# Fitting a helical minibinder to a Campylobacter concisus periplasmic protein

The chemical problem at this site is covering a mixed surface. The target, a periplasmic protein from Campylobacter concisus (possibly just one domain of it), presents β-strands on which aromatic and aliphatic side chains lie among acids and lysines, with polar loops alongside. A binder has to bury the greasy parts while accommodating the charges beside them. All structures and outcomes here came from computational prediction, and none was measured.

Target sequence: MNKIRFLVMLLFIVCSTYAKDINLTGFYKNEPCNISIEITKNTNKAKYFYKIVDNNQTKSQGYISSIKSNGEGEFYIKFKKIDGMYENGSIVIQNYGNSMNEYNHFEDCDSKYLKFDK

Starting 92-residue minibinder: GEAARLRREAFDYLELAREFRIRKVREHARQGGRDEARDLEDVGYAYKFARFELEERIEEGDESLEELREFAAREVVPPDDVDEFRALAARL

In silico complex, binder last:
Amino acid sequence: MNKIRFLVMLLFIVCSTYAKDINLTGFYKNEPCNISIEITKNTNKAKYFYKIVDNNQTKSQGYISSIKSNGEGEFYIKFKKIDGMYENGSIVIQNYGNSMNEYNHFEDCDSKYLKFDK
Amino acid sequence: GEAARLRREAFDYLELAREFRIRKVREHARQGGRDEARDLEDVGYAYKFARFELEERIEEGDESLEELREFAAREVVPPDDVDEFRALAARL
């Protein structure tokens, strides 16, 4: 790979990460565990509302309390006590913890990282 | 300053944990283990989530470097490998 092509690729990556307005709205599904995340935007409050449904039962819902950018096009999202990350049009949830911080959000789902695609 | 040093050393330890786990994943793949690409993706997620929470814990300012390092190790290094990781990290 010559140096010019490499530099151009780096510039495109940097330009892509400067998209300042993300749109989290949509319906995201983890098919293996039958879990969904629906995100809508309340135009009157300029806030996102989320609804997480686990096997046809609402698991958690409310306004998204925290969205933080890592400066590289990824966003950390807190769905109340459930930690998530928006990347590449998908949402990833950290399902369970460890001996220092024990939790298990979706007990019937064995994966630690759950990917939710549109 | 002291705060800047604590932050740097905590994040350096997290990086060591990530590198250690990548090496273990690659070692297992060479021995005919599981799908290397999937295991590396899991390391990536473990690191990214841990980095975000480590930043928050440092900002709260009520944990020692030893506590922050323990958090980093527990989040990224599988339980069966934690003692090996700690031994390697202590020699550096």

In the starting model, binder helix 2 lay across the strands and helix 3 reached the target loop carrying N98 and M100. Each mutant was built on, and compared with, the best design up to that point, called the baseline. All replacements are in the binder.

## Helix 3 and the M100 loop

The first mutant was E70P, at a helix 3 glutamate that rested against target M100. Predicted affinity was essentially unchanged, and the starting design remained the baseline. The proline had no lasting contact, while binder R74 picked up target N98 and N101, which may have compensated.

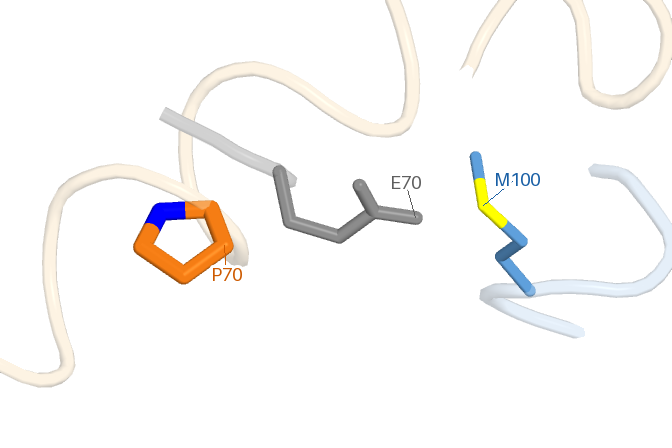
E70P beside target M100, with the old side chain in gray, the new one in orange and target residues in blue. These views use one predicted model apiece and draw its polar contacts as dashes; the description keeps to bonds found in a majority of the models.

R74H/E75Q changed an arginine lying against target M100 and a glutamate hydrogen-bonded to target N98. The pair was predicted to boost binding and became the baseline. Both new residues kept those partners, while contacts along helix 2 shifted, with binder F49 reaching target Y76 and binder F52 moving from target K68 to N70. The contacts offered no clear explanation, and neither replacement could be credited alone.

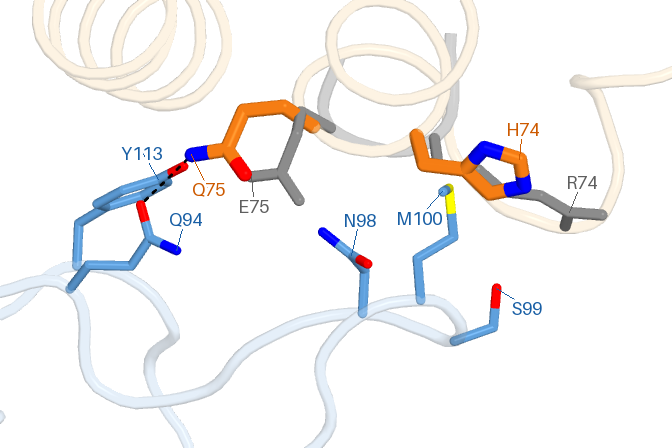
R74H/E75Q with target Q94, N98, S99, M100 and Y113.

## Helix 2 opposite D83

E53R reversed the charge of a helix 2 glutamate that sat near target D83. Predicted affinity increased, and R53 was carried forward. The arginine formed a salt bridge with D83 and a hydrogen bond to target Q94. Because this was a single replacement, the inference is fairly direct: a repulsion between acids had become an attraction, and the long guanidinium side chain could serve a neighboring polar group too.

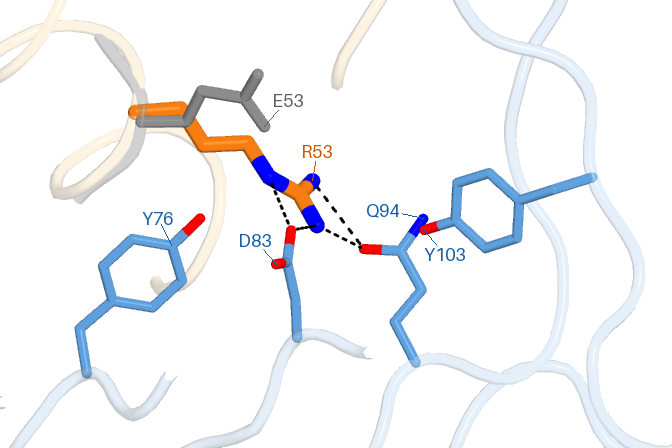
E53R with target Y76, D83, Q94 and Y103.

## The strand face and its rim

H74R restored the original arginine in place of a histidine that, in this baseline, touched target M100 and hydrogen-bonded to target S99. The reversion was predicted to be tolerated without benefit, so H74 stayed. Arginine kept the M100 contact but not the hydrogen bond, and binder F71 also met M100. Histidine was apparently not essential here.

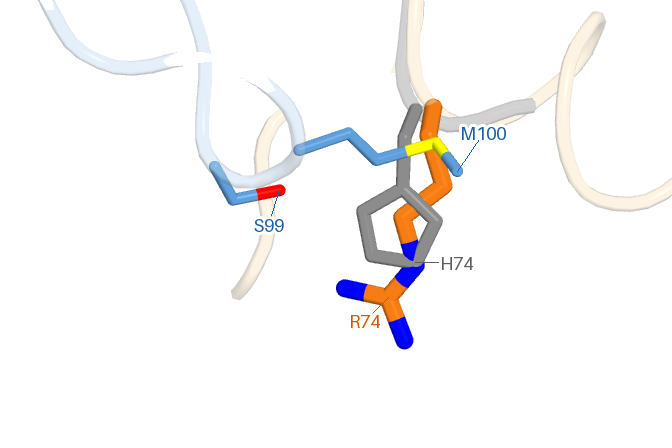
H74R with target S99 and M100.

Y45S/K48R/R53N altered a tyrosine covering target V92 and Y113, a lysine that lay along target M85 and paired with target E74 and E87, and the arginine bridging to target D83. The result was a large predicted loss. S45 no longer reached V92, R48 kept the salt bridges but left M85, and N53 hydrogen-bonded to target Y76 instead of D83 and Q94. Lost nonpolar burial and a lost charge pair probably both contributed.

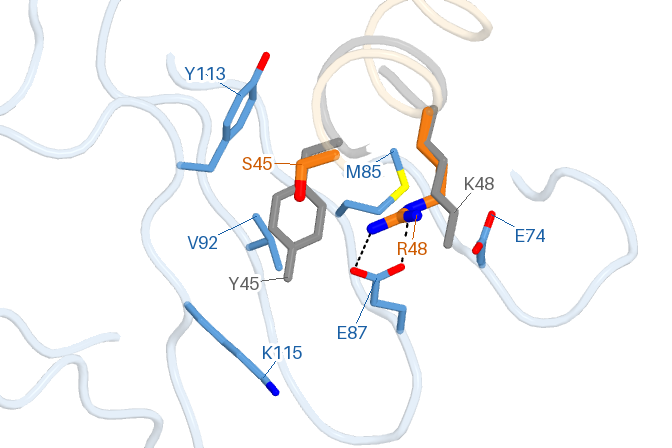
K48R and Y45S with target E74, M85, E87, V92, Y113 and K115.

R38Q/E70D involved residues that only grazed the target, at S111 and M100 respectively. Predicted binding stayed about level, and the baseline was retained. Q38 had no persistent partner and D70 still brushed M100, suggesting that little depended on either rim contact.

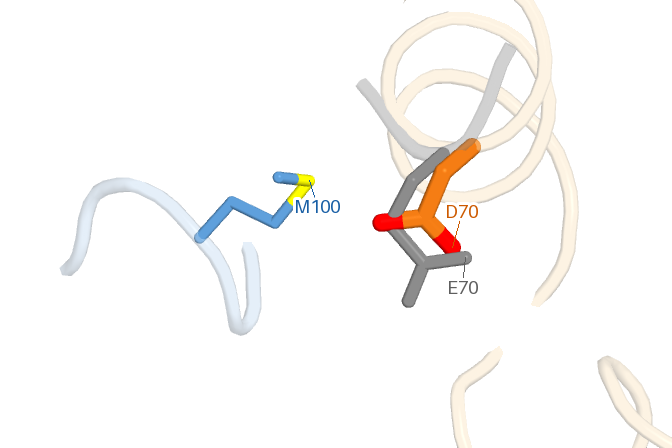
E70D beside target M100.

A46I enlarged an alanine that sat against target Y113. This was predicted to diminish binding. Isoleucine still touched Y113, and binder Y45 gained contact with target E87, but binder F49 lost target Q94 and binder Q75 lost its bond to target N98. A bulky, β-branched side chain probably fitted poorly where the helix came so close to the ring, disturbing contacts farther away.

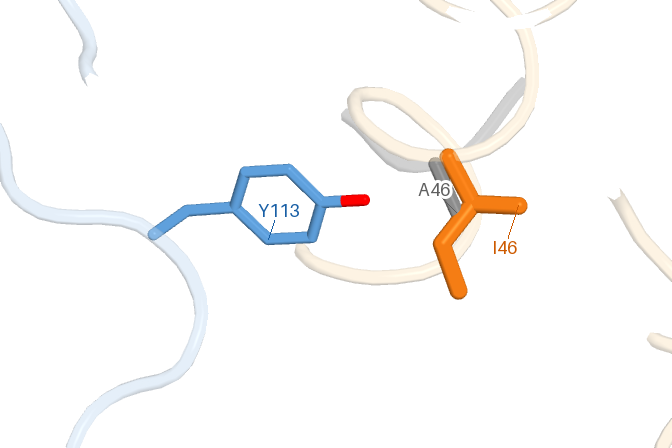
A46I against target Y113.

E70Q removed the charge from the glutamate skimming target M100. It was computed to be neutral and was not adopted. Glutamine made the same marginal contact, so the acid seemed to matter little.

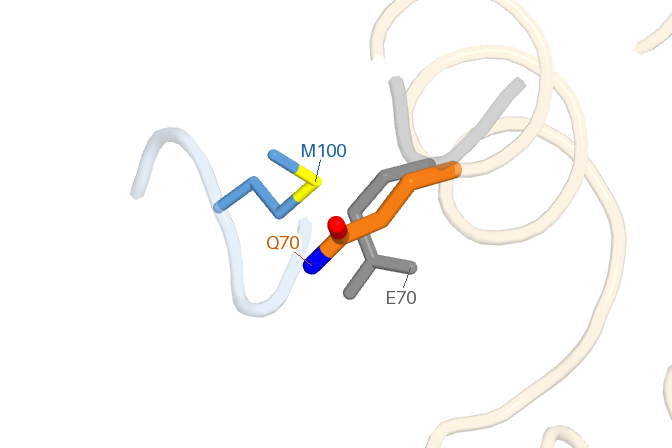
E70Q beside target M100.

A46Y/F49E/P79K replaced the alanine against target Y113, a helix 4 proline at the edge of target S99, and the central phenylalanine, which spanned target Y76, D83, G84, M85, V92, Q94 and Y113. Predicted affinity decreased sharply. The model could not place this binder reliably, so no new contacts could be trusted. An acid in a largely nonpolar patch beside D83 and a large ring at position 46 were both plausible causes.

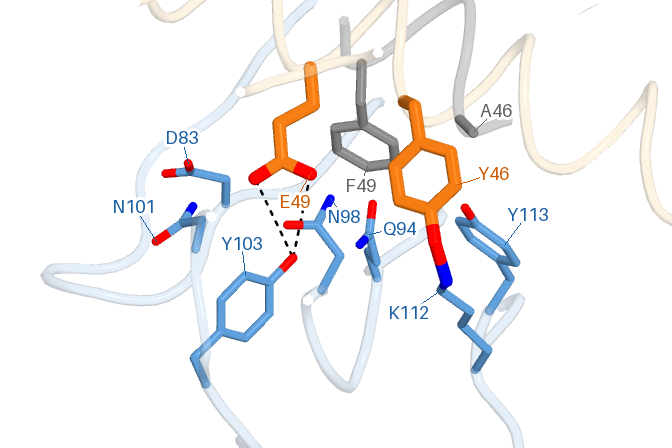
F49E and A46Y with target D83, Q94, N98, N101, Y103, K112 and Y113.

R38K/A46F/E56L changed the arginine near target S111, the alanine against target Y113, and a glutamate that touched target Y76 and paired with target K68 and K78. The combination was predicted to be severely damaging. K38 had no stable partner, and F46 reached target K112 as well as Y113. L56 lay against K68 and Y76 but could not form salt bridges. Their loss, along with crowding at position 46, may have outweighed the added hydrophobic contact.

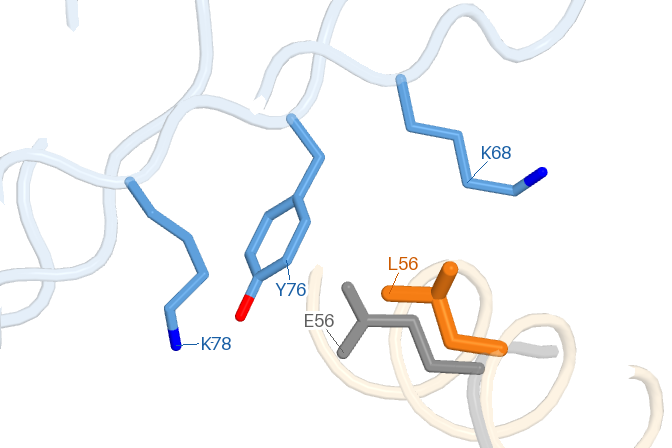
E56L with target K68, Y76 and K78.

G1S/A46S/L54I combined a replacement of the alanine facing target Y113 with changes at two residues that had no regular target contact. It produced a predicted gain, and all three replacements entered the baseline. S46 stayed against Y113 and hydrogen-bonded to it, including through the backbone, while S1 and I54 remained out of contact. A small hydroxyl side chain plausibly suited this tight spot, although the serine was not tested alone and I54 could have acted through the binder's fold.

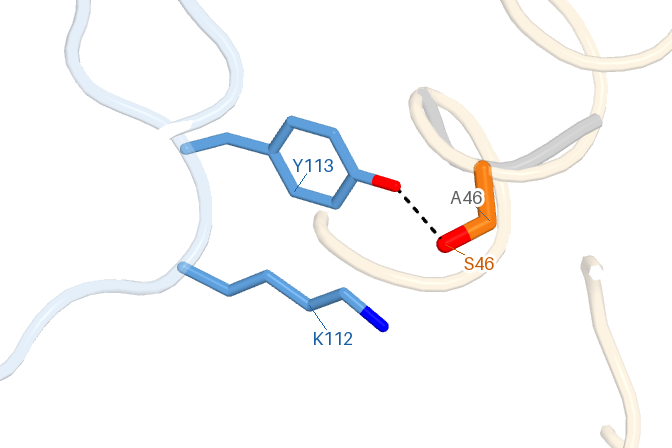
A46S with target K112 and Y113.

## The aromatic patch and its polar neighbors

Y45F/F52Y removed a hydroxyl from the ring over target V92 and Y113 and added one to the ring contacting target N70, E74, F75, Y76 and M85. The swap was computed to be unfavorable. F45 kept the tyrosine's partners, whereas Y52 lost E74 and F75. That pointed tentatively to a poorer fit at position 52, though a role for the Y45 hydroxyl could not be excluded.

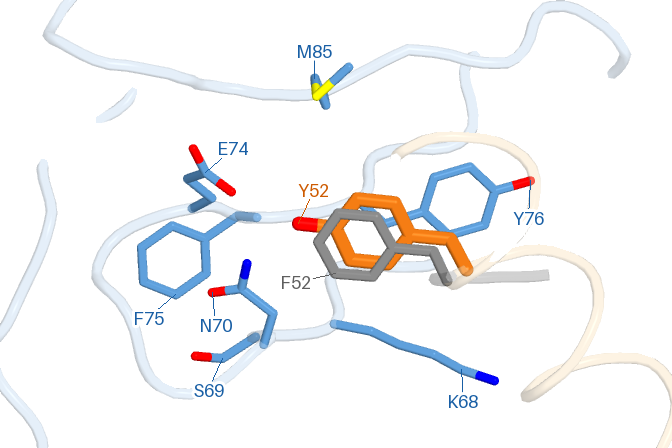
F52Y with target K68, S69, N70, E74, F75, Y76 and M85.

E70K/Q75E altered the glutamate at the fringe of target M100 and the glutamine bonded to target N98. Predicted affinity hardly moved, leaving the baseline in place. K70 settled against M100 and E75 kept the N98 bond. The hydrogen bonds from binder S46 to target Y113 disappeared, a caution against making them the whole explanation for the preceding serine mutant.

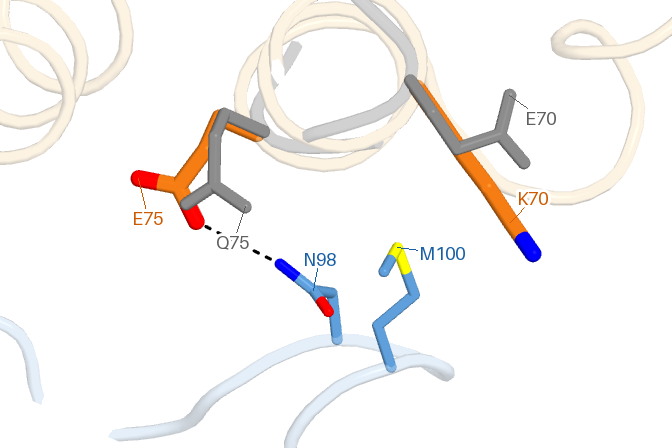
Q75E and E70K with target N98 and M100.

F49Y/R53K/P79A changed the central phenylalanine, the proline near target S99, and the arginine that now bonded to target Y76, D83 and Q94. Binding was predicted to weaken. Y49 reached Q94 but lost target G84, V92 and Y113, and A79 made no sustained contact. K53 touched Y76 but missed D83 and lay near the positive charge of target K78. Both helix 2 replacements looked conservative, yet each seemed to miss the geometry that this patch required.

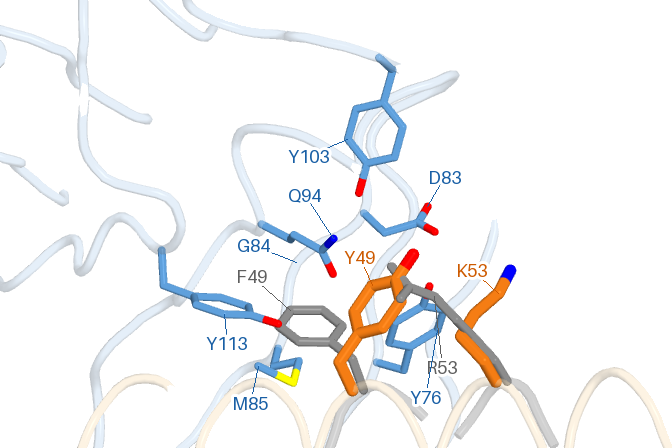
F49Y and R53K with target Y76, D83, G84, M85, Q94, Y103 and Y113.

## Charged partners along helix 2

D42I/K48N/E70M replaced an aspartate against target Y113, the lysine paired with target E74 and E87, and the glutamate near target M100. This mutant was predicted to diminish binding. I42 kept Y113 and M70 lay against M100, but N48 retained only target M85. Losing the salt bridges was the likeliest cause, since a short neutral amide cannot reproduce lysine's reach or charge.

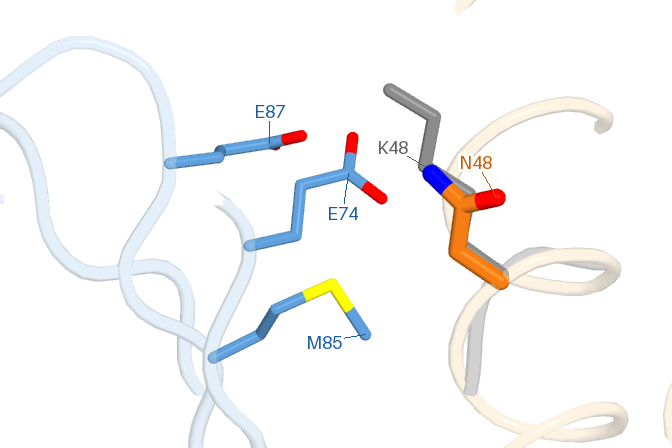
K48N with target E74, M85 and E87.

R53E returned the original acid to the position linked to target Y76, D83 and Q94. Predicted affinity decreased. Glutamate kept a hydrogen bond to Y76 but lost Q94 and again faced the negative charge of D83. This mirrored E53R in a different background, strengthening the case for charge complementarity here.

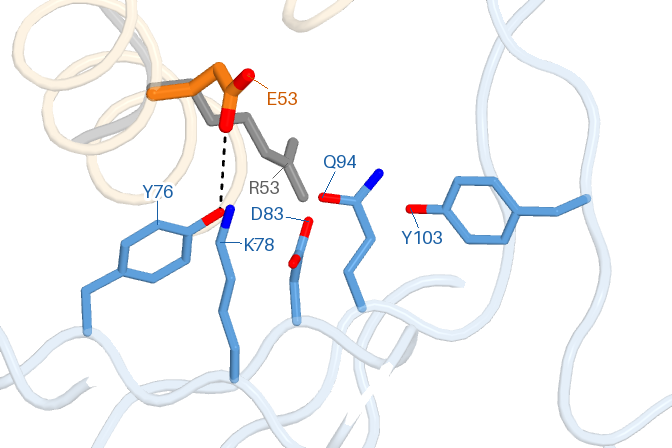
R53E with target Y76, K78, D83, Q94 and Y103.

E59T changed a glutamate that formed a salt bridge with target K68. No appreciable change in binding was predicted, and E59 was kept. Threonine did not engage the target. The bridge may have been expendable because it lay at the edge of the site, where binder E56 already paired with the same lysine.

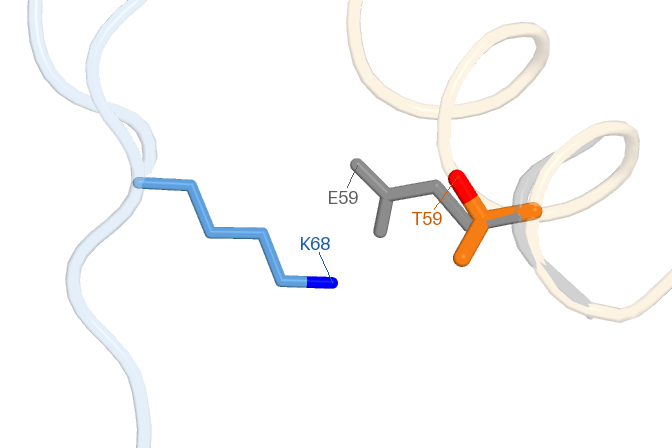
E59T beside target K68.

## Side-chain reach across the strands

Y45V/R53H shortened both the tyrosine over target V92 and Y113 and the arginine bonded to target Y76, D83 and Q94. It was computed to be strongly unfavorable. V45 touched only Y113, H53 made just a hydrogen bond to D83, and binder E56 lost its bridge to target K68. As with Y45S/K48R/R53N, shorter residues probably left V92 uncovered and weakened the pairing with D83, though the two effects could not be separated.

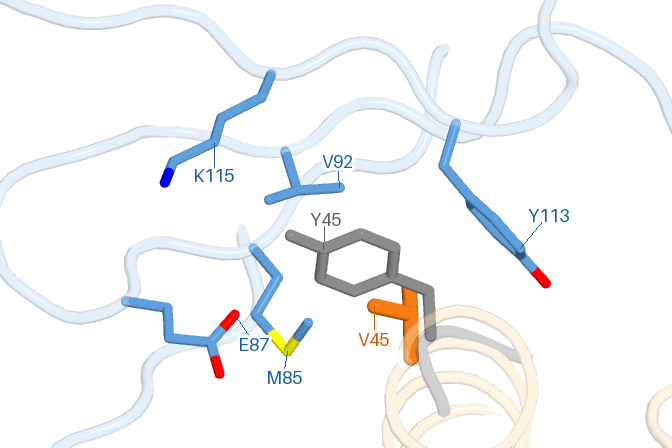
Y45V with target M85, E87, V92, Y113 and K115.

Y45R/F52I removed the rings lying over target V92 and Y113 and over the patch around target Y76. The outcome was a predicted loss. R45 kept the tyrosine's partners and paired with target E87, but binder K48 lost E87 and M85, and binder F49 lost V92. I52 reached only target N70 and Y76. The new salt bridge seemed merely to displace an existing one, while isoleucine covered less surface than phenylalanine.

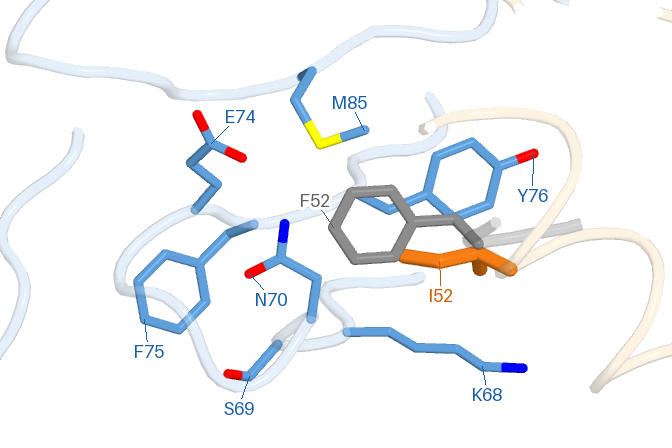
F52I with target K68, S69, N70, E74, F75, Y76 and M85.

## What this target wants from a binder

The best design carried G1S/A46S/E53R/L54I/R74H/E75Q. Its predicted binding was much stronger than that of the starting design, and its interface was modelled with confidence.

Final sequence: SEAARLRREAFDYLELAREFRIRKVREHARQGGRDEARDLEDVGYSYKFARFRIEERIEEGDESLEELREFAAHQVVPPDDVDEFRALAARL

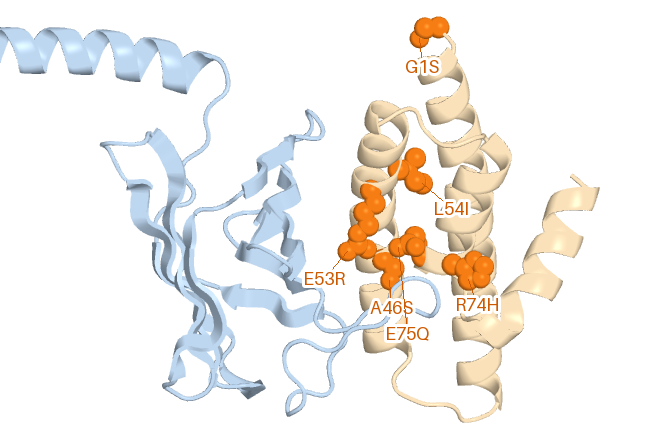
The final complex, with the target in pale blue, the binder in pale orange and side chains that differ from the start as orange spheres.

The predictions favored an interface carried by binder helix 2. Its nonpolar center was Y45 over target V92 and Y113, F49 over target G84, M85 and V92, and F52 against target F75 and Y76. Every mutant that altered these rings lost predicted affinity, although each also carried other replacements. Position 46, close against target Y113, favored a small residue, with serine in the best design.

Around that center, the predictions favored matched charges: binder K48 for target E74 and E87, binder E56 for target K68 and K78, and, with the clearest evidence, binder R53 for target D83. Binder H74 and Q75 met the target's M100 loop, but other side chains were tolerated there, as they were at binder positions 38, 59 and 70.

The predictions argued against an acid facing target D83, bulk at binder position 46, smaller or more polar substitutes for the central rings, and removal of the salt bridges from binder K48 and E56.